# A minibinder against an EAL domain

A cysteine sits on a helix at this binding site, with small alanines and acidic aspartates for neighbours. Nearby, another helix offers a tyrosine and a valine, and loops expose bare backbone. Our target is an EAL domain-containing protein from Alphaproteobacteria, and our binder is a helical miniprotein of 83 residues.

Here is the target: MHQFTDHQRAAQTPVQPRNRLLPVMHLESGDAVLLFAEAEKRFEERAVFGRVALAAERSEVTSPAEWMAERVEDVAHDAHFRTTERPVILSMPMSALIHADTAIACDAAVSRTRLCPQEICLEVDDAALATPSNQNAMEGIEALRRCGFRVSLNASRSWQAPLCYSLRVLLDSMRVDARKIEGDEELLDQIDAAACSGMLVIAENAYWRDTDFLNEVGVEYGFRMKTDA

And here is the starting binder: RRRSSSNGFTPEEQDLIAMIARIEERYGNNPAKLRRRAGRLDEDDAQRLRDLRADLRRNEGSLTPEQQAVLELLDIILKFKDE

Backbone model:
């Protein structure tokens, strides 16, 4: 495809990729089936303490919506050239999720790439949904879905809000911490509800030796899988 | 009843259909898993699916191919739920 467009060859190939593209594995087959995109560690270290510094590195003050849209565009561009696995999951901070312009900005950003919104999955933190009156977070999820984006839940902390009907119909996947599953009846119930509604349940920190147990409780996918060796 | 989509489903109905489509996509080739997952579907979700099925059945002689496909999927999912 791209060898028909000399303009892309004139642009310099990025020397330093900004993203790690990490596989999400189907546990029974061992195949990579979709991807998780993380910022490279040098950019990740600035996320908590340097949001202003991150904006300054991009040389302009940006709203949360514009920052997220630039992130989506960067990931979509990078994924187009490096992999065929879809969707690609990336994290969305609460400030972007609740901003009224984020879905439209992300949609416009993806339209400038070779991917479509359905190839991008935006992962929201369970903590963003844990507050009793976080109407803006739910409106944000719905707006992203109307644009065609997939949305998933990071539930790696078991103290988060339970899956209600509105979430069960809107979410495509849920990420959990494998180390917290055994002995936590509330988390087991949440995993079962997600699996029964057709969500992918993706365990982080899972060992390959635990695949039979994970499948039995409804966890059929793994991220950052570990071996005993 | 508001029909704002070309397929004759409301946005709320489309979300519900997306859920059962995910169930079919994930488990449709594994009858034991499909039976287990659909059989354990949340009861409130199942009731919403029954209401949608009832709406489609009231117009069964005039369903579009898309509506007919949704009705068939609902029948499969609810068969396992109602066993």
């Amino acid at each position: 495809m791209h060898q028909f467009t000399d303009h892309q060859r004139a642009a310099q190939t990025p020397v330093q990729p900004r993203n790690r593209l990490l596989p999400v594995m189907h546990l029974e087959s061992g195949d990579a089936v979709l991807l998780f995109a993380e910022a490279e560690k040098r950019f990740e270290e600035r996320a908590v303490f340097g949001r202003v510094a991150l904006a300054a590195e991009r040389s302009e003050v940006t709203s949360p919506a514009e920052w997220m849209a630039e992130r989506v565009e960067d990931v979509a561009h990078d994924a187009h050239f490096r992999t065929t696995e879809r969707p690609v999951i990336l994290s969305m901070p609460m400030s972007a999720l609740i901003h009224a312009d984020t879905a439209i900005a992300c949609d416009a950003a993806v339209s400038r790439t070779r991917l479509c919104p359905q190839e991008i999955c935006l992962e929201v933190d369970d903590a963003a949904l844990a507050t009793p009156s976080n109407q803006n977070a739910m409106e944000g999820i719905e707006a992203l879905r109307r644009c065609g984006f997939r949305v998933s839940l990071n539930a790696s902390r078991s103290w988060q809000a339970p899956l209600c009907y509105s979430l069960r119909v809107l979410l495509d996947s849920m990420r959990v911490d494998a180390r917290k599953i055994e002995g936590d009846e509330e988390l087991l119930d949440q995993i079962d509800a997600a699996a029964c509604s057709g969500m992918l349940v993706i365990a982080e920190n899972a060992y390959w030796r635990d695949t039979d147990f994970l499948n039995e409780v409804g966890v059929e996918y793994g991220f950052r899988m570990k071996t005993d060796a | 009843r508001r029909r704002s989509s070309s397929n004759g489903f409301t946005p709320e109905e489309q979300d519900l259909i997306a859920m059962i489509a995910r169930i079919e996509e994930r488990y449709g080739n594994n009858p034991a898993k499909l039976r287990r997952r659909a059989g354990r579907l949340d009861e409130d979700d199942a009731q919403r699916l029954r209401d949608l099925r009832a709406d489609l059945r009231r117009n069964e002689g005039s369903l579009t191919p898309e509506q007919q496909a949704v009705l068939e999927l609902l029948d499969i999912i609810l068969k396992f739920k109602d066993e």

Every structure and binding effect here is a computed estimate that only experiments could confirm. Each variant is built on the running best and compared with it. Mutations are always in the binder.

## Near L200 and C196, and the binder's tail

Let's look at R26→S. The predicted call: it sharply reduces binding. In helix 1, the binder's R26 lies against the target's L200, close to the like-charged R150. With serine, no reliable bound arrangement emerges. Arginine's long stem probably supplies packing that serine cannot.

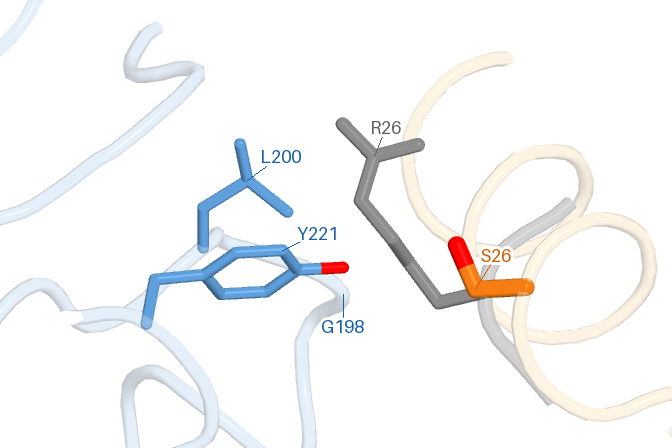
R26→S overlaid on the earlier pose near target G198, L200 and Y221, with the old side chain gray, the new one orange and target residues blue. Each close-up shows one of several predicted models, with close polar atoms joined by dashes; the text follows the consensus of the predictions, so the two can differ.

In the models, R37→I appears to boost binding. This helix 2 arginine touches the target's A195 and C196 and pairs with its E220. Isoleucine keeps only C196, and the binder shifts: its D15 gains a salt bridge to target R145, while its Y27 loses a hydrogen bond to the A195 backbone. A compact hydrophobic group may suit the cysteine, though the shift could matter too. This becomes the running best.

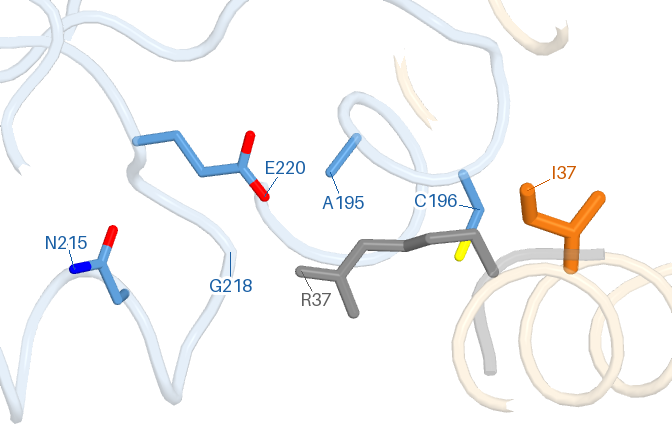
R37→I beside target A195, C196 and E220.

R1→P is worth a look, because it doesn't move predicted binding. Neither residue makes lasting contact with the target from the tip of the tail, so we keep arginine.

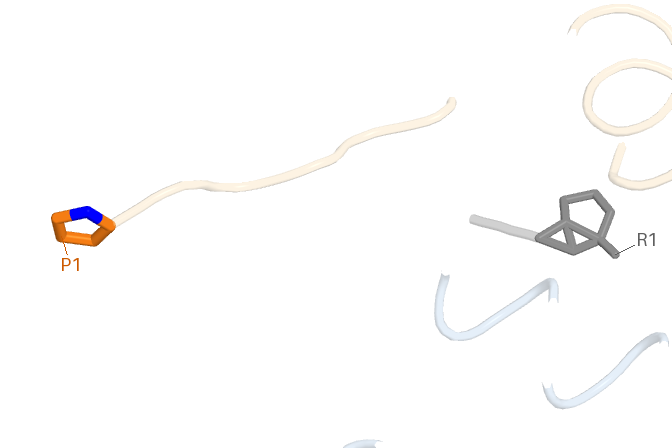
R1→P, with the old binder overlaid on the new pose and no target residue close enough to draw.

With I37→V and L49→I, the modelled binder appears to bind less tightly. Valine still touches target C196, while position 49, in helix 3, loses its faint brush with target Y165. The pose shifts, breaking the salt bridge from binder D15 to target R145. We can't separate the mutations here, and neither is kept.

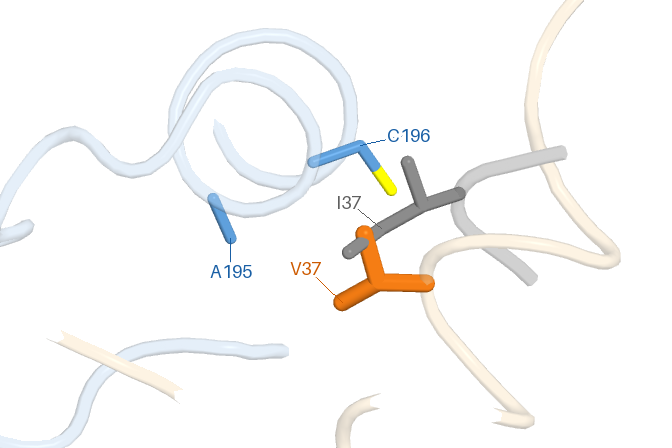
I37→V beside target A195 and C196.

What R1→Q and R2→K do, basically, is leave predicted binding as it was. The binder's R2 only grazes the target's Q118, R146 and G148, and neither new residue finds a steady partner. There seems little to lose here, and the running best stands.

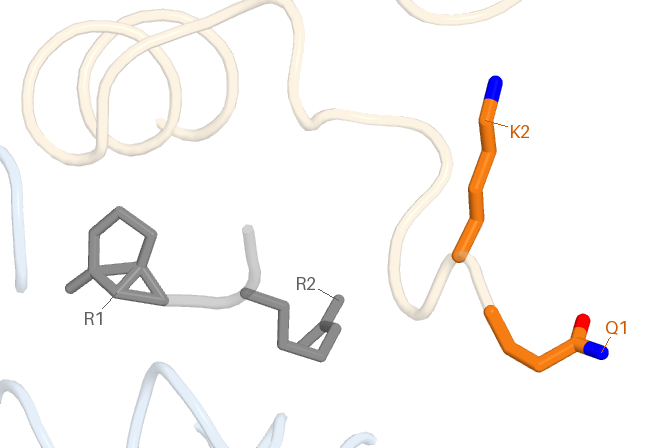
R1→Q and R2→K, with the old binder overlaid on the new pose and no target residue close enough to draw.

Following R1→M, the binder is expected to bind about as strongly as before. Methionine, like arginine, forms no stable contact, so we leave it behind.

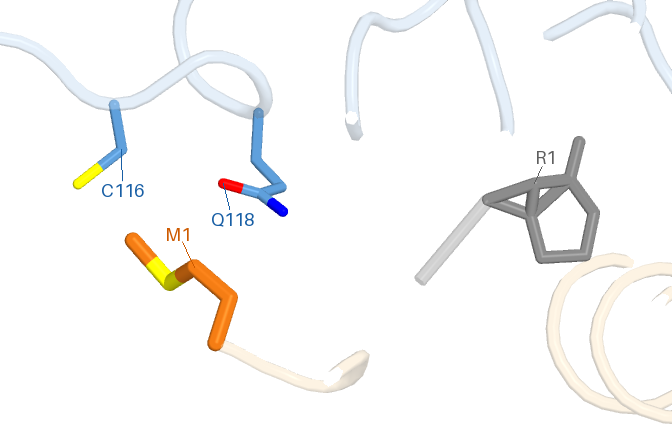
R1→M near target C116 and Q118, with the old binder overlaid on the new pose.

## Around Y165, D172 and D192

Now take D45→I. The prediction is reduced binding. In helix 3, both side chains rest against the target's Y165, so the contacts don't explain the loss. Perhaps an acid is better suited to the neighbourhood of target R168. Aspartate stays.

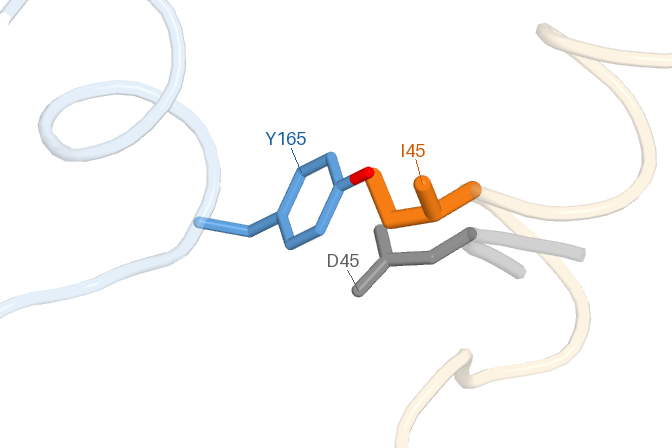
D45→I beside target Y165.

By the calculation, R22→S with L41→R appears to compromise binding severely. In helix 1, the binder's R22 hydrogen-bonds to the backbone of target R168, L171, S197 and G198, whereas its loop residue L41 hardly reaches target Y165. The variant has no dependable pose and is dropped. I suspect serine is too short to reach those backbone groups, but the added arginine could also be responsible.

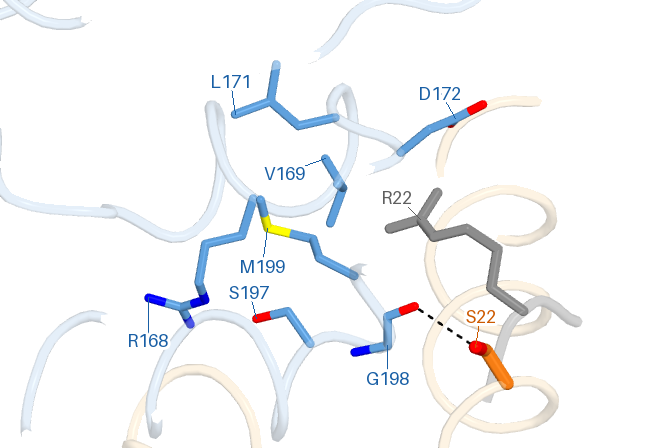
R22→S among target R168, L171, D172, S197 and G198.

R36→K deserves a look, because it makes no real difference to computed binding. From helix 2, lysine preserves both the salt bridge to target D192 and the contact with C196. Either long, positive side chain seems to serve, and we retain arginine.

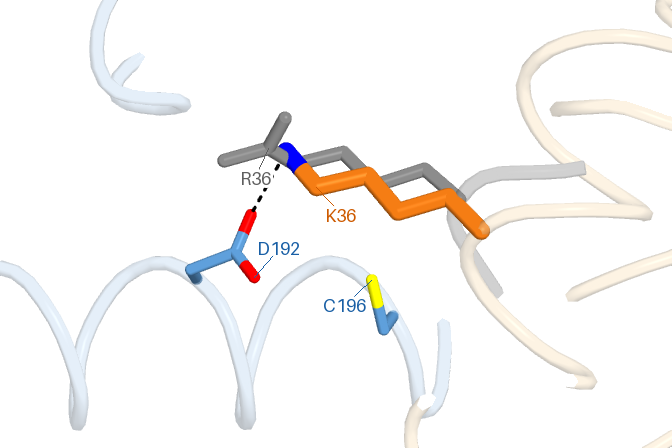
R36→K beside target D192 and C196.

With M19→Q and R36→Y, the binder appears to bind far less tightly in the model. Its M19, in helix 1, nestles against the target's Y165, V169 and S197. Glutamine instead touches G198 and hydrogen-bonds to the L171 backbone. Tyrosine keeps target C196 but cannot replace the salt bridge to D192. The pose moves, and binder L16 loses its packing too. Lost hydrophobic contact and lost charge pairing are both plausible causes, and we discard the pair.

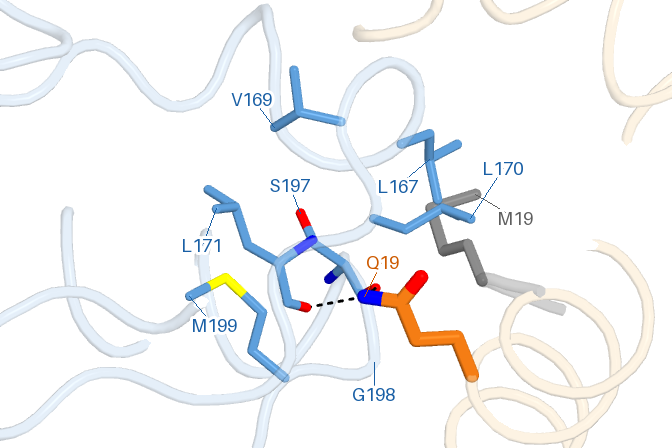
M19→Q near target V169, L171, S197 and G198.

What L16→V and D45→E do together is boost predicted binding. In helix 1, the smaller valine keeps target V169 but gives up Y165, which binder M19 also stops touching. Glutamate stays against Y165 and adds a salt bridge to target R168, presumably through its longer reach. That is an appealing explanation, but neither mutation is tested alone. Both enter the running best.

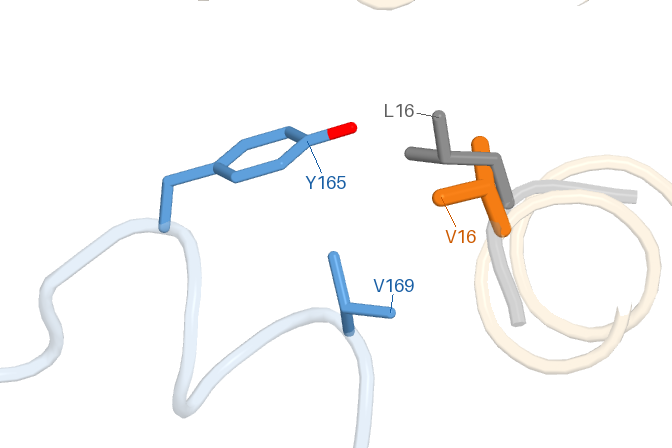
L16→V beside target Y165 and V169.

## Along helices 1 and 2

Following R22→K, predicted binding is about as strong as before. Lysine keeps the salt bridge to target D172, the hydrogen bond to the L171 backbone and the contact with G198. It loses the bonds to the R168 and S197 backbone, but no longer crowds the positive R145, and binder R26 gains a bond to the G198 backbone. These changes may cancel. Arginine stays.

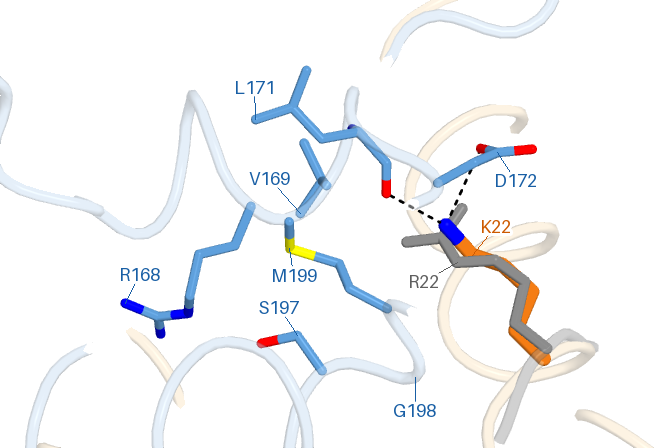
R22→K among target R168, L171, D172, S197 and G198.

Consider I37→V by itself. The predicted call: essentially no effect. Valine still meets target C196, and binder R26 picks up contact with target G198. This points toward L49→I in the earlier paired loss, although the background has changed since. We keep isoleucine.

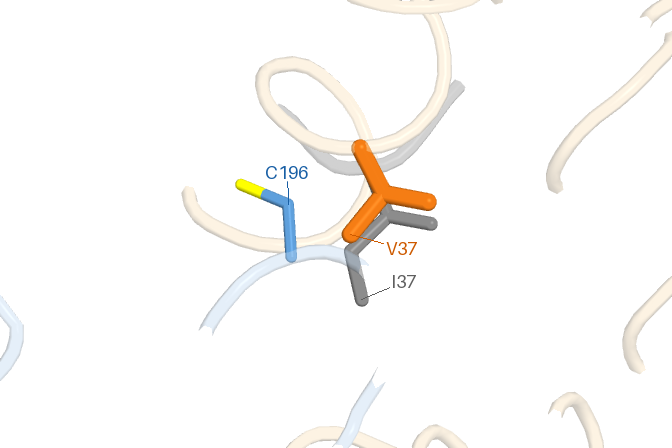
I37→V beside target C196.

In the models, Y27→L appears to compromise binding. This helix 1 tyrosine hydrogen-bonds to the target's E220, whereas leucine has no hydroxyl and only skims A195 and C196. Binder R26 also abandons E220 and the M199 backbone, pairing with target D172 near the like-charged R150. Tyrosine may therefore organize this polar corner, and it stays.

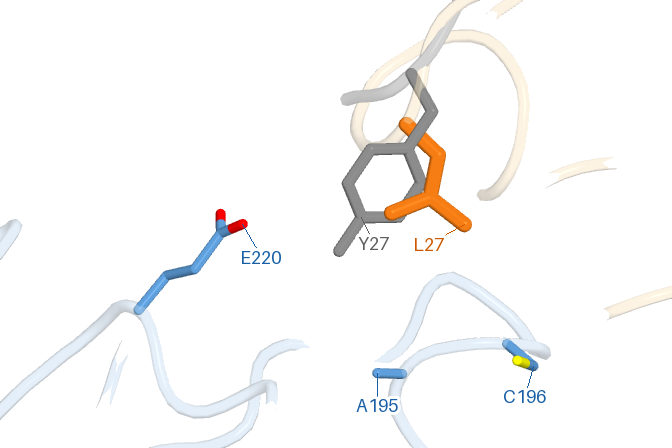
Y27→L near target A195, C196 and E220.

D15→N merits a look, because it leaves computed binding about level. In helix 1, asparagine trades the salt bridge to target R145 for a hydrogen bond, keeps L170 and adds V169. A neutral polar partner seems sufficient, but the running best is unchanged.

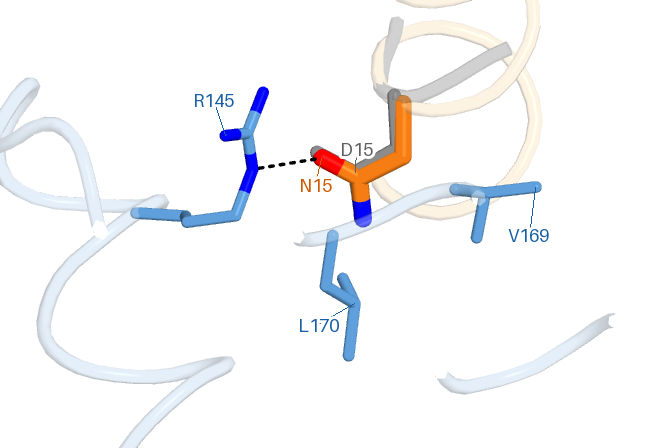
D15→N beside target R145, V169 and L170.

With M19→Q and R40→G, the prediction is much weaker binding. Binder M19 rests on target V169 and S197. Binder R40, in helix 2, forms salt bridges with target D189 and D192 and lies across A193 and C196. The variant yields no trustworthy pose and is set aside. Glycine removes that whole side chain and may loosen the helix. Glutamine at 19 features in both this loss and an earlier large one, but never alone.

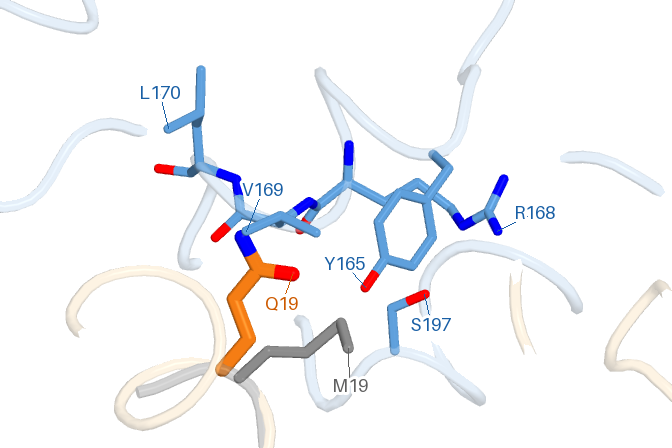
M19→Q overlaid on the earlier pose near target Y165, V169 and S197.

## The whole interface

The best design overall carries L16→V, R37→I and D45→E. It is predicted to bind much better than the start, with a confidently modelled interface.

Here is its sequence: RRRSSSNGFTPEEQDVIAMIARIEERYGNNPAKLRRIAGRLDEDEAQRLRDLRADLRRNEGSLTPEQQAVLELLDIILKFKDE

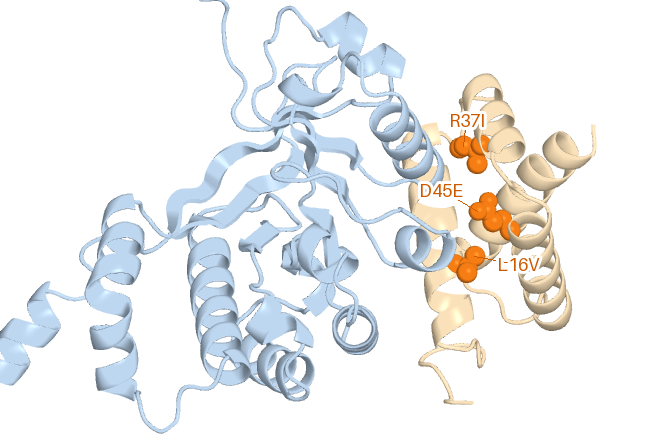
The final complex, with the target pale blue, the binder pale orange and side chains that differ from the start as orange spheres.

So what does this target want? On helix 1, the predictions favor hydrophobic residues at 16 and 19 against target V169, and a polar partner for R145 at 15. They favor arginine or lysine at 22 for target D172 and the nearby backbone, with R26 along target L200 and Y27 hydrogen-bonding to target E220.

On helix 2, they favor isoleucine or valine at 37 against target C196, flanked by long, positive side chains at 36 and 40 facing the target's aspartates. On helix 3, they favor an acid at 45 beside target Y165 and R168, with glutamate in the best design. The tip of the tail seems indifferent.

The predictions argue against serine at 26, leucine at 27 and isoleucine at 45. Be wary, too, of glutamine at 19, serine at 22, tyrosine at 36, glycine at 40, arginine at 41 and isoleucine at 49, although their predicted losses come only from paired mutations.